User: A tryptophan sits amid the helices of this site on a DUF86 domain-containing protein from Terriglobia. How does a 63-residue minibinder meet it?

Target: MPFRDADRSLRDIADAIGMIEQFTLGMDFEGFREDPKTVAAVERKLQIISEAAIRLGSEAEGRCPGIAWSDIRGIGNWLRHQYERIELPVIFKTVRDDLPPLKAAVVRALGPPGTNPRGVSLG

Starting binder: PPYRLGGTLSQALFFDYIRSRLRGEPPDGIDDDLRRKFAEMARTPEGRALIEEARREYEAARR

Predicted structure:
Amino acid sequence: MPFRDADRSLRDIADAIGMIEQFTLGMDFEGFREDPKTVAAVERKLQIISEAAIRLGSEAEGRCPGIAWSDIRGIGNWLRHQYERIELPVIFKTVRDDLPPLKAAVVRALGPPGTNPRGVSLG
Amino acid sequence: PPYRLGGTLSQALFFDYIRSRLRGEPPDGIDDDLRRKFAEMARTPEGRALIEEARREYEAARR
């Protein structure tokens, strides 16, 4: 059960990043800031990523070393303080610079389909 | 300020944390690792500049 929950959280992160990639495909910052629907969708997906990272707790560091997980877990709180959306350049930079290595690390941790060993759970 | 175009996520989180403290808000949603990172950042010239920027912003809003 706990091991399966970690994989679910990792999949939620990978899926959310994939959706952000689709939402922002071919988009520069000017296009992003002028598209409030895409901005809102990206912010919602970042909240989902942050919540999944919180659920992972210290398992995140064990599964994906080298990722700044404390930053990822802090995104949700930070987004709640974005009353005027003045941080759009940081959001866009996060999407372009921070999410790709996070996705790569999460996908590596999940492994190829069919190579996932049986998790240890209730005996 | 550093959280504009070109700023890092870590700097934006730190700046937001300082703003919350200036307003007397509880620092919820921040784990121990992030608190330690912020303490280290506060000791750097860049972190001190962010603290001063947040302080200026806070004082200007009170006028």

Reply: All structures and binding outcomes here are computed, not measured. The binder's first helix lays Leu9, Ala12, Leu13 and Asp16 against that tryptophan, Trp78. Binder Ser10 and Lys37 engage target Asp71, while binder Asp31 and Asp33 pair with target Arg73. Each step changes the parent, the best design so far. Changed residues are always the binder's, and their partners the target's.

User: The first step combines Tyr3→Leu, Asp16→Asn and Leu34→Met. Loop residue Tyr3 grazes Glu87 and Val90, Asp16 meets Trp78 and hydrogen-bonds to His81, and Leu34, in the second helix, rests on Ser70. Where does the variant land relative to the parent?

Reply: Below it, as predicted. Leu3 has no lasting partner and Met34 stays on Ser70. Asn16 keeps Trp78 but trades His81 for a hydrogen bond to Gln82, and binder Asp33 loses its salt bridge. Losing His81 may matter, but no change is isolated.

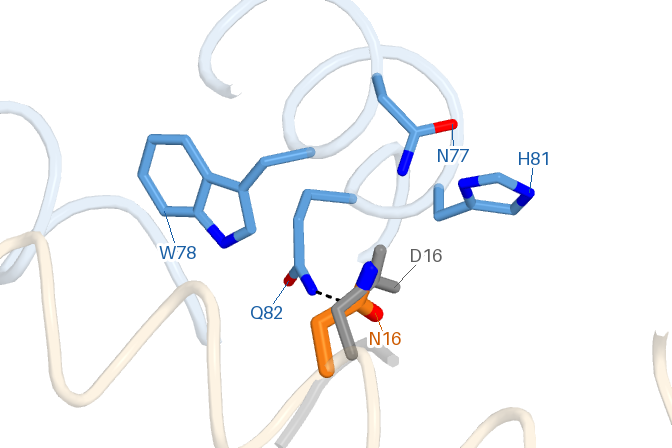
Asp16→Asn near Trp78, His81 and Gln82, with the old side chain gray, the new orange and target residues blue. Throughout, dashed lines are the polar contacts of just the one model drawn; the text follows the consensus of the predictions, so the two can differ.

User: Take Gly7→Arg, Gly29→Phe and Leu34→Glu. In the loops, Gly7 has no regular partner and Gly29 skims Arg73, Gly74 and Asn77; Leu34 meets Ser70. Does the variant hold on as well?

Reply: No, it is predicted to hold less well. Arg7 brushes Glu87, Val90 and Lys93, Phe29 covers Asn77, Trp78 and His81, and Glu34 hydrogen-bonds to Trp78. The binder shifts, bringing its Tyr3 against the target but parting Ala12 from Trp78 and Asp16 from His81. The new contacts may come at the first helix's expense.

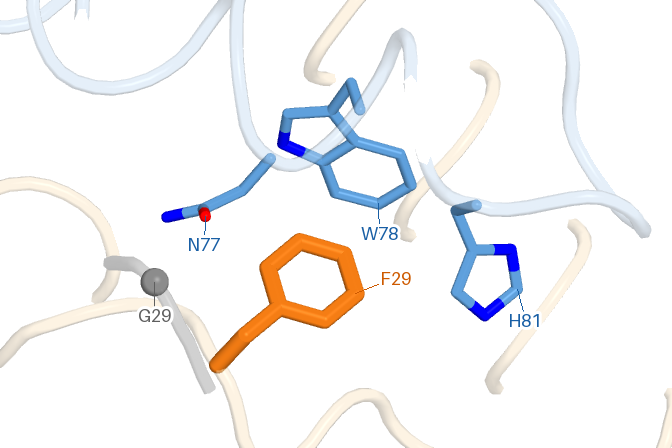
Gly29→Phe with Asn77, Trp78 and His81.

User: Leu9 nestles against Asp71, Ile75 and Trp78. Does Leu9→Thr improve, impair or maintain binding?

Reply: It likely impairs it greatly. Thr9 keeps Ile75 and hydrogen-bonds to Thr94 and Asp98, but leaves Asp71 and Trp78; the bridge from binder Asp33 also goes. Polar bonds apparently cannot replace leucine's larger hydrophobic surface.

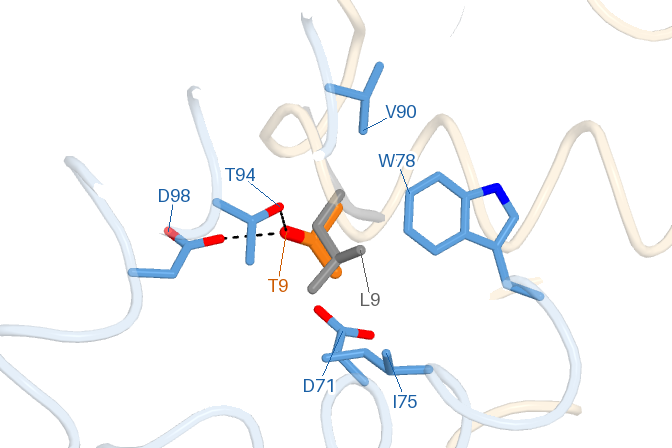
Leu9→Thr with Asp71, Ile75, Trp78, Thr94 and Asp98.

User: Give me a call on Arg4→Trp, Leu13→Met and Asp33→Glu. Loop residue Arg4 has no stable partner, Leu13 lies on Asp71 and Trp78, and Asp33, in the second helix, bridges to Arg73 near the like-charged Glu61.

Reply: Cut; predicted binding worsens sharply. The binder cannot be placed reliably, so there are no contacts to read. Disturbing Leu13's fit is one possible cause among three.

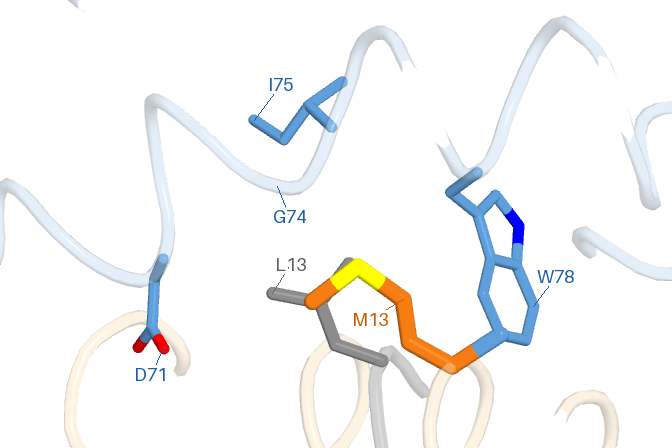
Leu13→Met with Asp71, Gly74, Ile75 and Trp78.

User: Is Asp33→Gln alone, at that Arg73 salt bridge, likely to strengthen binding?

Reply: No, it is probably neutral, and the parent stays. Gln33 hydrogen-bonds to Arg73 and leans on Ser70. Shedding the charge beside Glu61 may offset losing the bridge.

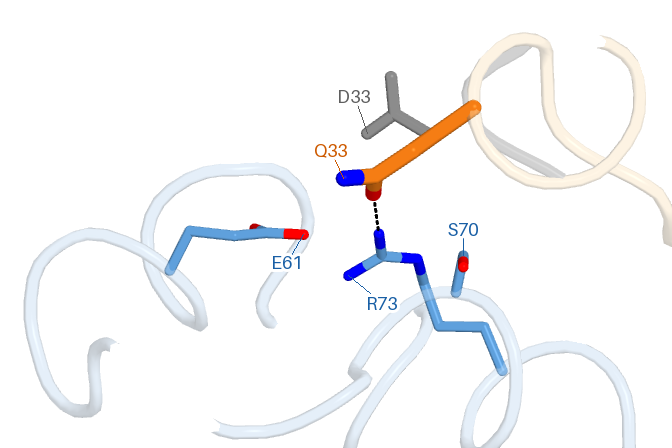
Asp33→Gln with Glu61, Ser70 and Arg73.

User: Tyr3 only grazes Glu87 and Val90. Is complex formation favoured or disfavoured by Tyr3→Ala?

Reply: Neither, in the prediction. Ala3 makes no lasting contact, suggesting the ring contributes little in this parent.

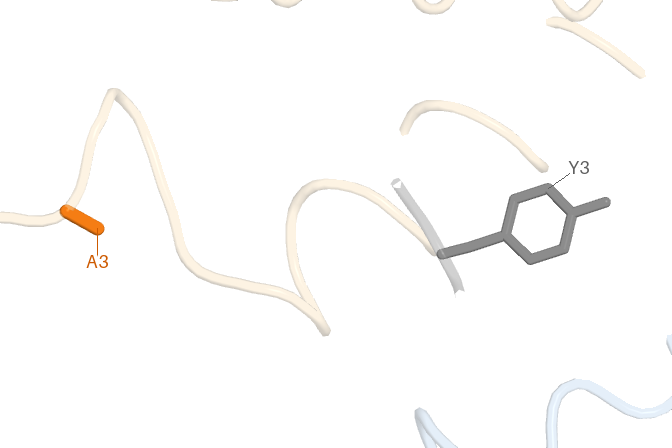
Tyr3→Ala, with no target residue close enough to draw.

User: Where does Asp33→Met land, again replacing Arg73's partner?

Reply: Far below the parent, with no dependable modelled placement. Charge loss alone is an unlikely cause, since glutamine is tolerated. A long nonpolar chain may suit these charged surroundings poorly, though no contacts confirm it.

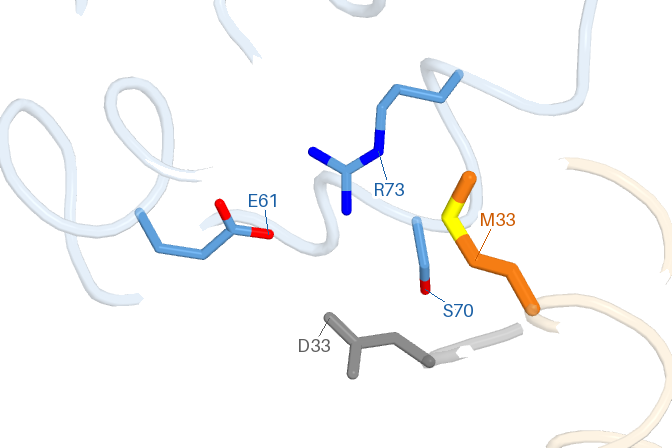
Asp33→Met overlaid on the parent's pose, with Glu61, Ser70 and Arg73.

User: Consider Gly6→Tyr, Leu9→Asn and Asp16→Phe. Loop residue Gly6 has no regular partner, Leu9 meets Asp71, Ile75 and Trp78, and Asp16 meets Trp78 and His81. Does the hold last?

Reply: No, the predicted hold is far weaker and the placement uncertain. A polar residue at position 9 echoes the threonine result, but either new ring could also contribute.

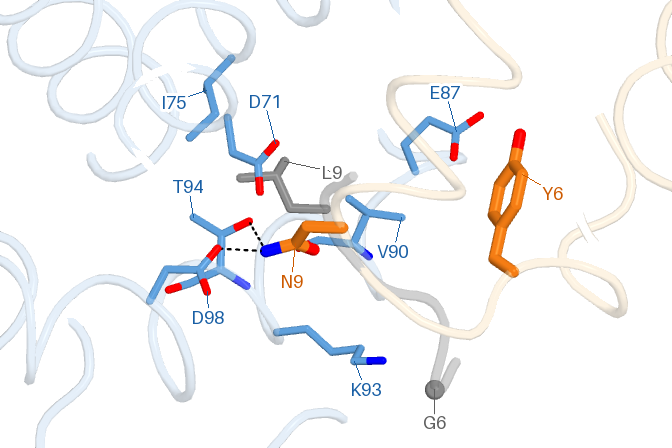
Leu9→Asn and Gly6→Tyr with Asp71, Ile75, Glu87, Val90 and Lys93.

User: What is your estimate for Arg4→Ser, Leu13→Lys and Asp33→Glu? Arg4 is unengaged, Leu13 touches Asp71 and Trp78, and Asp33 pairs with Arg73.

Reply: They likely impair binding severely, leaving no trustworthy pose. Burying lysine against Trp78 could be costly. However, both variants at position 13 also carry Glu33 and replace Arg4, so the causes cannot be separated.

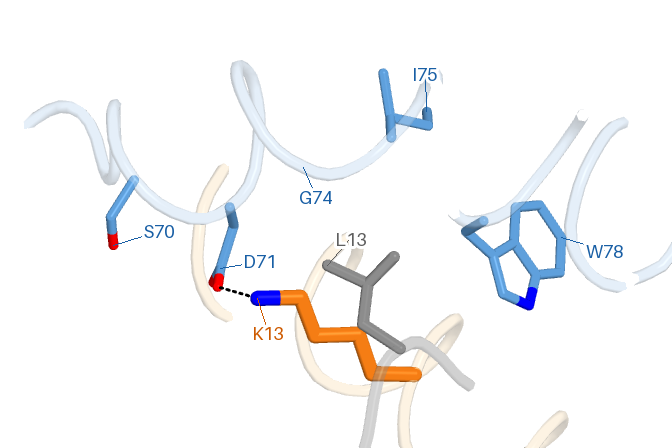
Leu13→Lys with Ser70, Asp71, Gly74, Ile75 and Trp78.

User: Keep or cut Tyr3→Arg, Asp28→Asn and Asp33→Asn? Tyr3 skims Glu87 and Val90, loop residue Asp28 skims Asn77, and Asp33 bridges to Arg73.

Reply: Cut; computed binding worsens. Only glancing contacts result: Arg3 with Ala68, Asn28 with Asn77, and Asn33 with Ser70 and Arg73. Nothing replaces the bridge, though that need not be the cause.

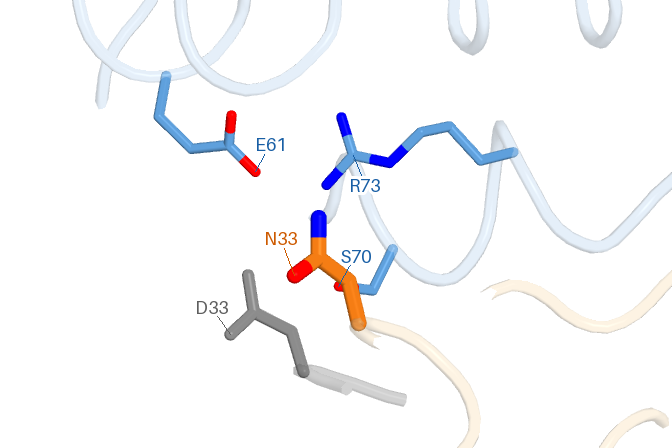
Asp33→Asn with Glu61, Ser70 and Arg73.

User: Is Tyr3→His, at that light contact with Glu87 and Val90, likely to strengthen binding?

Reply: No, it is probably neutral. The smaller ring finds no consistent partner, and seemingly has little to lose.

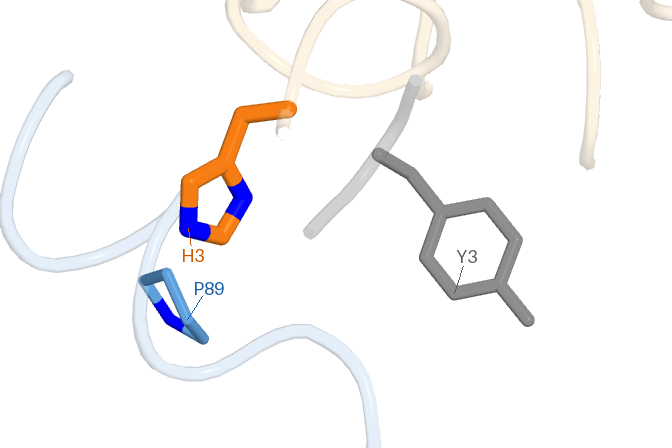
Tyr3→His with Pro89.

User: Does Tyr3→Ile, at the same spot by Glu87 and Val90, favour the complex?

Reply: Predicted formation is about unchanged. Ile3 also stays unengaged, so this parent appears fairly indifferent to position 3.

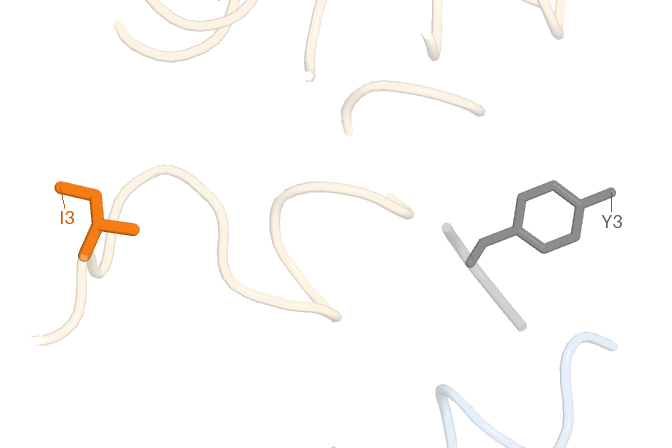
Tyr3→Ile, with no target residue close enough to draw.

User: Where do Leu5→Tyr, Gly7→Arg and Asp33→Ala land together? Leu5 and Gly7 lack stable partners in the opening loop, while Asp33 pairs with Arg73 near Glu61.

Reply: Above the parent in the prediction, so all three carry forward. Arg7 forms a salt bridge with Glu87, Tyr5 has no firm contact, and Ala33 just brushes Ser70 and Arg73. Binder Tyr3 now rests on Phe92. An anchored loop and less repulsion from Glu61 may both help. No single change earns the credit, and Arg7 also appears in the weaker second step.

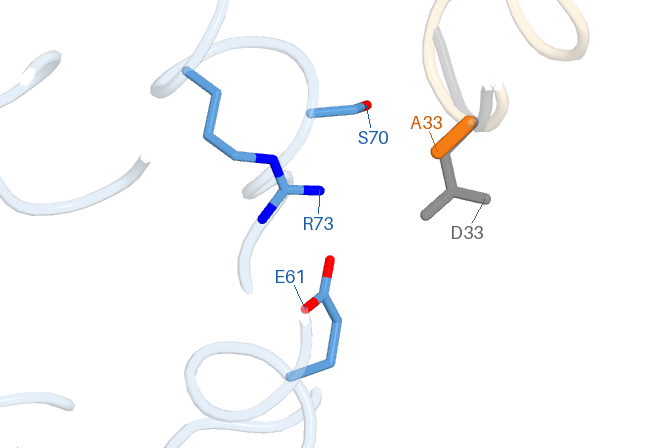
Asp33→Ala with Glu61, Ser70 and Arg73.

User: In this new parent, Asp28 hydrogen-bonds to Asn77 through the backbone. Does Asp28→Phe hold on as well?

Reply: Yes, it is predicted to hold even better, and becomes the parent. Phe28 lies against Asn77, Trp78 and His81, and binder Gly29 takes over the backbone bond to Asn77, though Asp16 sits less snugly against His81. The ring probably buries an aromatic patch that aspartate cannot. Phe29 reaches the same patch in the second step, but with other changes and a shifted pose.

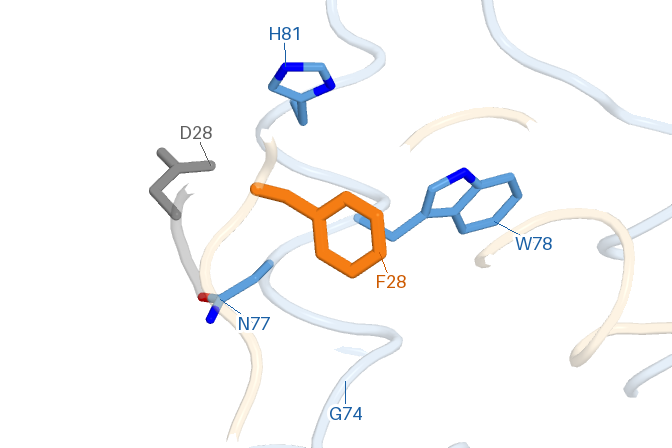
Asp28→Phe with Gly74, Asn77, Trp78 and His81.

User: Estimate Tyr3→Arg, Arg7→Tyr and Leu34→Ser. Tyr3 now lies along Phe92, Lys93 and Arg96, Arg7 pairs with Glu87, and Leu34 rests on Ser70.

Reply: They likely impair binding greatly. Arg3 loses its footing, Tyr7 merely skims Val90 and Lys93, and Ser34 hardly reaches Ser70. Binder Phe28 leaves Trp78 and Gly29 loses its bond to Asn77. Although Asp16 settles back against His81, several supports vanish together, which probably explains the drop.

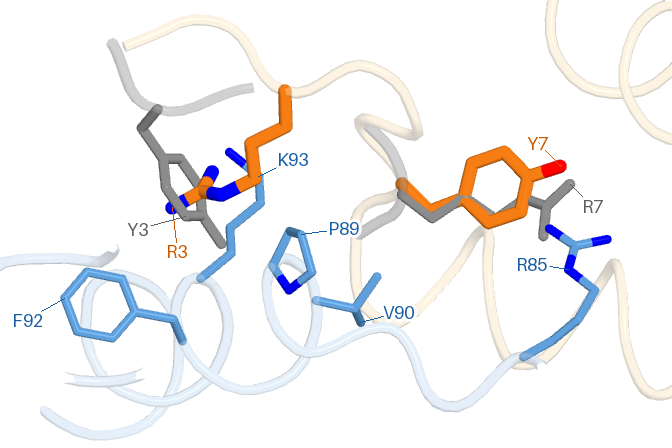
Tyr3→Arg and Arg7→Tyr with Pro89, Val90, Phe92 and Lys93.

User: Glu57, in the third helix, has no regular target contact. What is your call on Glu57→Asp?

Reply: Indifferent; predicted binding is about flat, and the parent stays. Asp57 is equally unengaged, so shortening the acid presumably matters little.

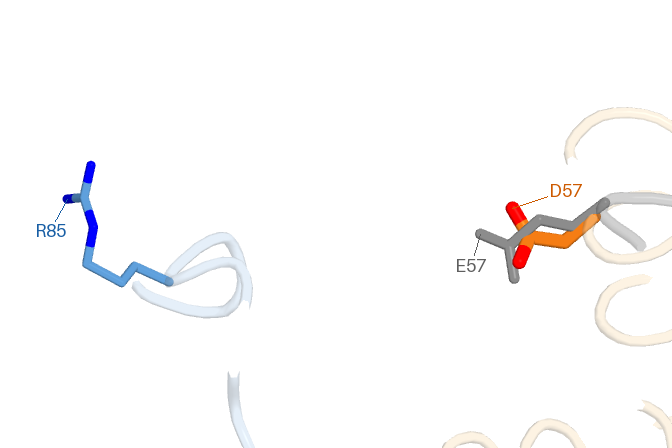
Glu57→Asp with Arg85.

User: Which design comes out best overall?

Reply: The one carrying Leu5→Tyr, Gly7→Arg, Asp28→Phe and Asp33→Ala. It is predicted to bind far better than the start, with a confidently modelled interface in which Tyr5 now meets the target's Phe29 and Pro89.

Final binder: PPYRYGRTLSQALFFDYIRSRLRGEPPFGIDDALRRKFAEMARTPEGRALIEEARREYEAARR

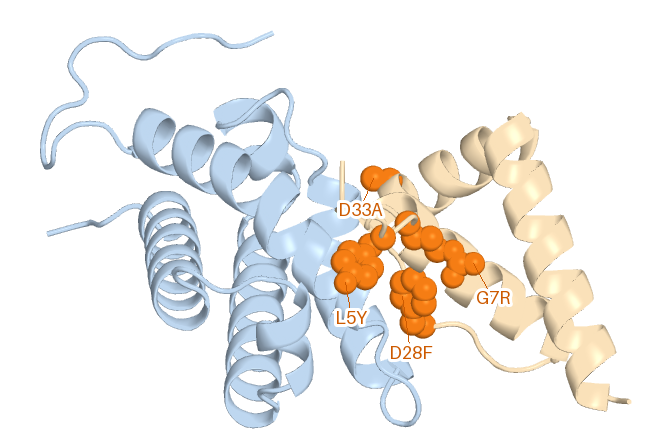
The final complex, target pale blue and binder pale orange, with side chains that differ from the start as orange spheres.

User: What does this target want from a binder?

Reply: The predictions favour nonpolar cover around target Ile75 and Trp78: leucine at binder position 9, an aromatic ring at 28, and probably leucine at 13. Polar partners surround that core, with binder Ser10 and Lys37 at Asp71, Asp31 at Arg73, Asp16 at His81 and Gln82, and Arg7 and Arg19 at Glu87. Binder Ala12 meets Val90, Leu34 meets Ser70, and Tyr3 and Tyr5 extend the interface toward Phe92 and Pro89. Most of these are not tested singly.

Position 33 needs no charge: glutamine is tolerated, and the best design has alanine. The predictions argue against methionine there, against polar residues at 9 and, less certainly, against replacing Leu13, Asp16 or Leu34. Extra contacts seem a poor bargain when they draw the first helix away from Trp78 and His81.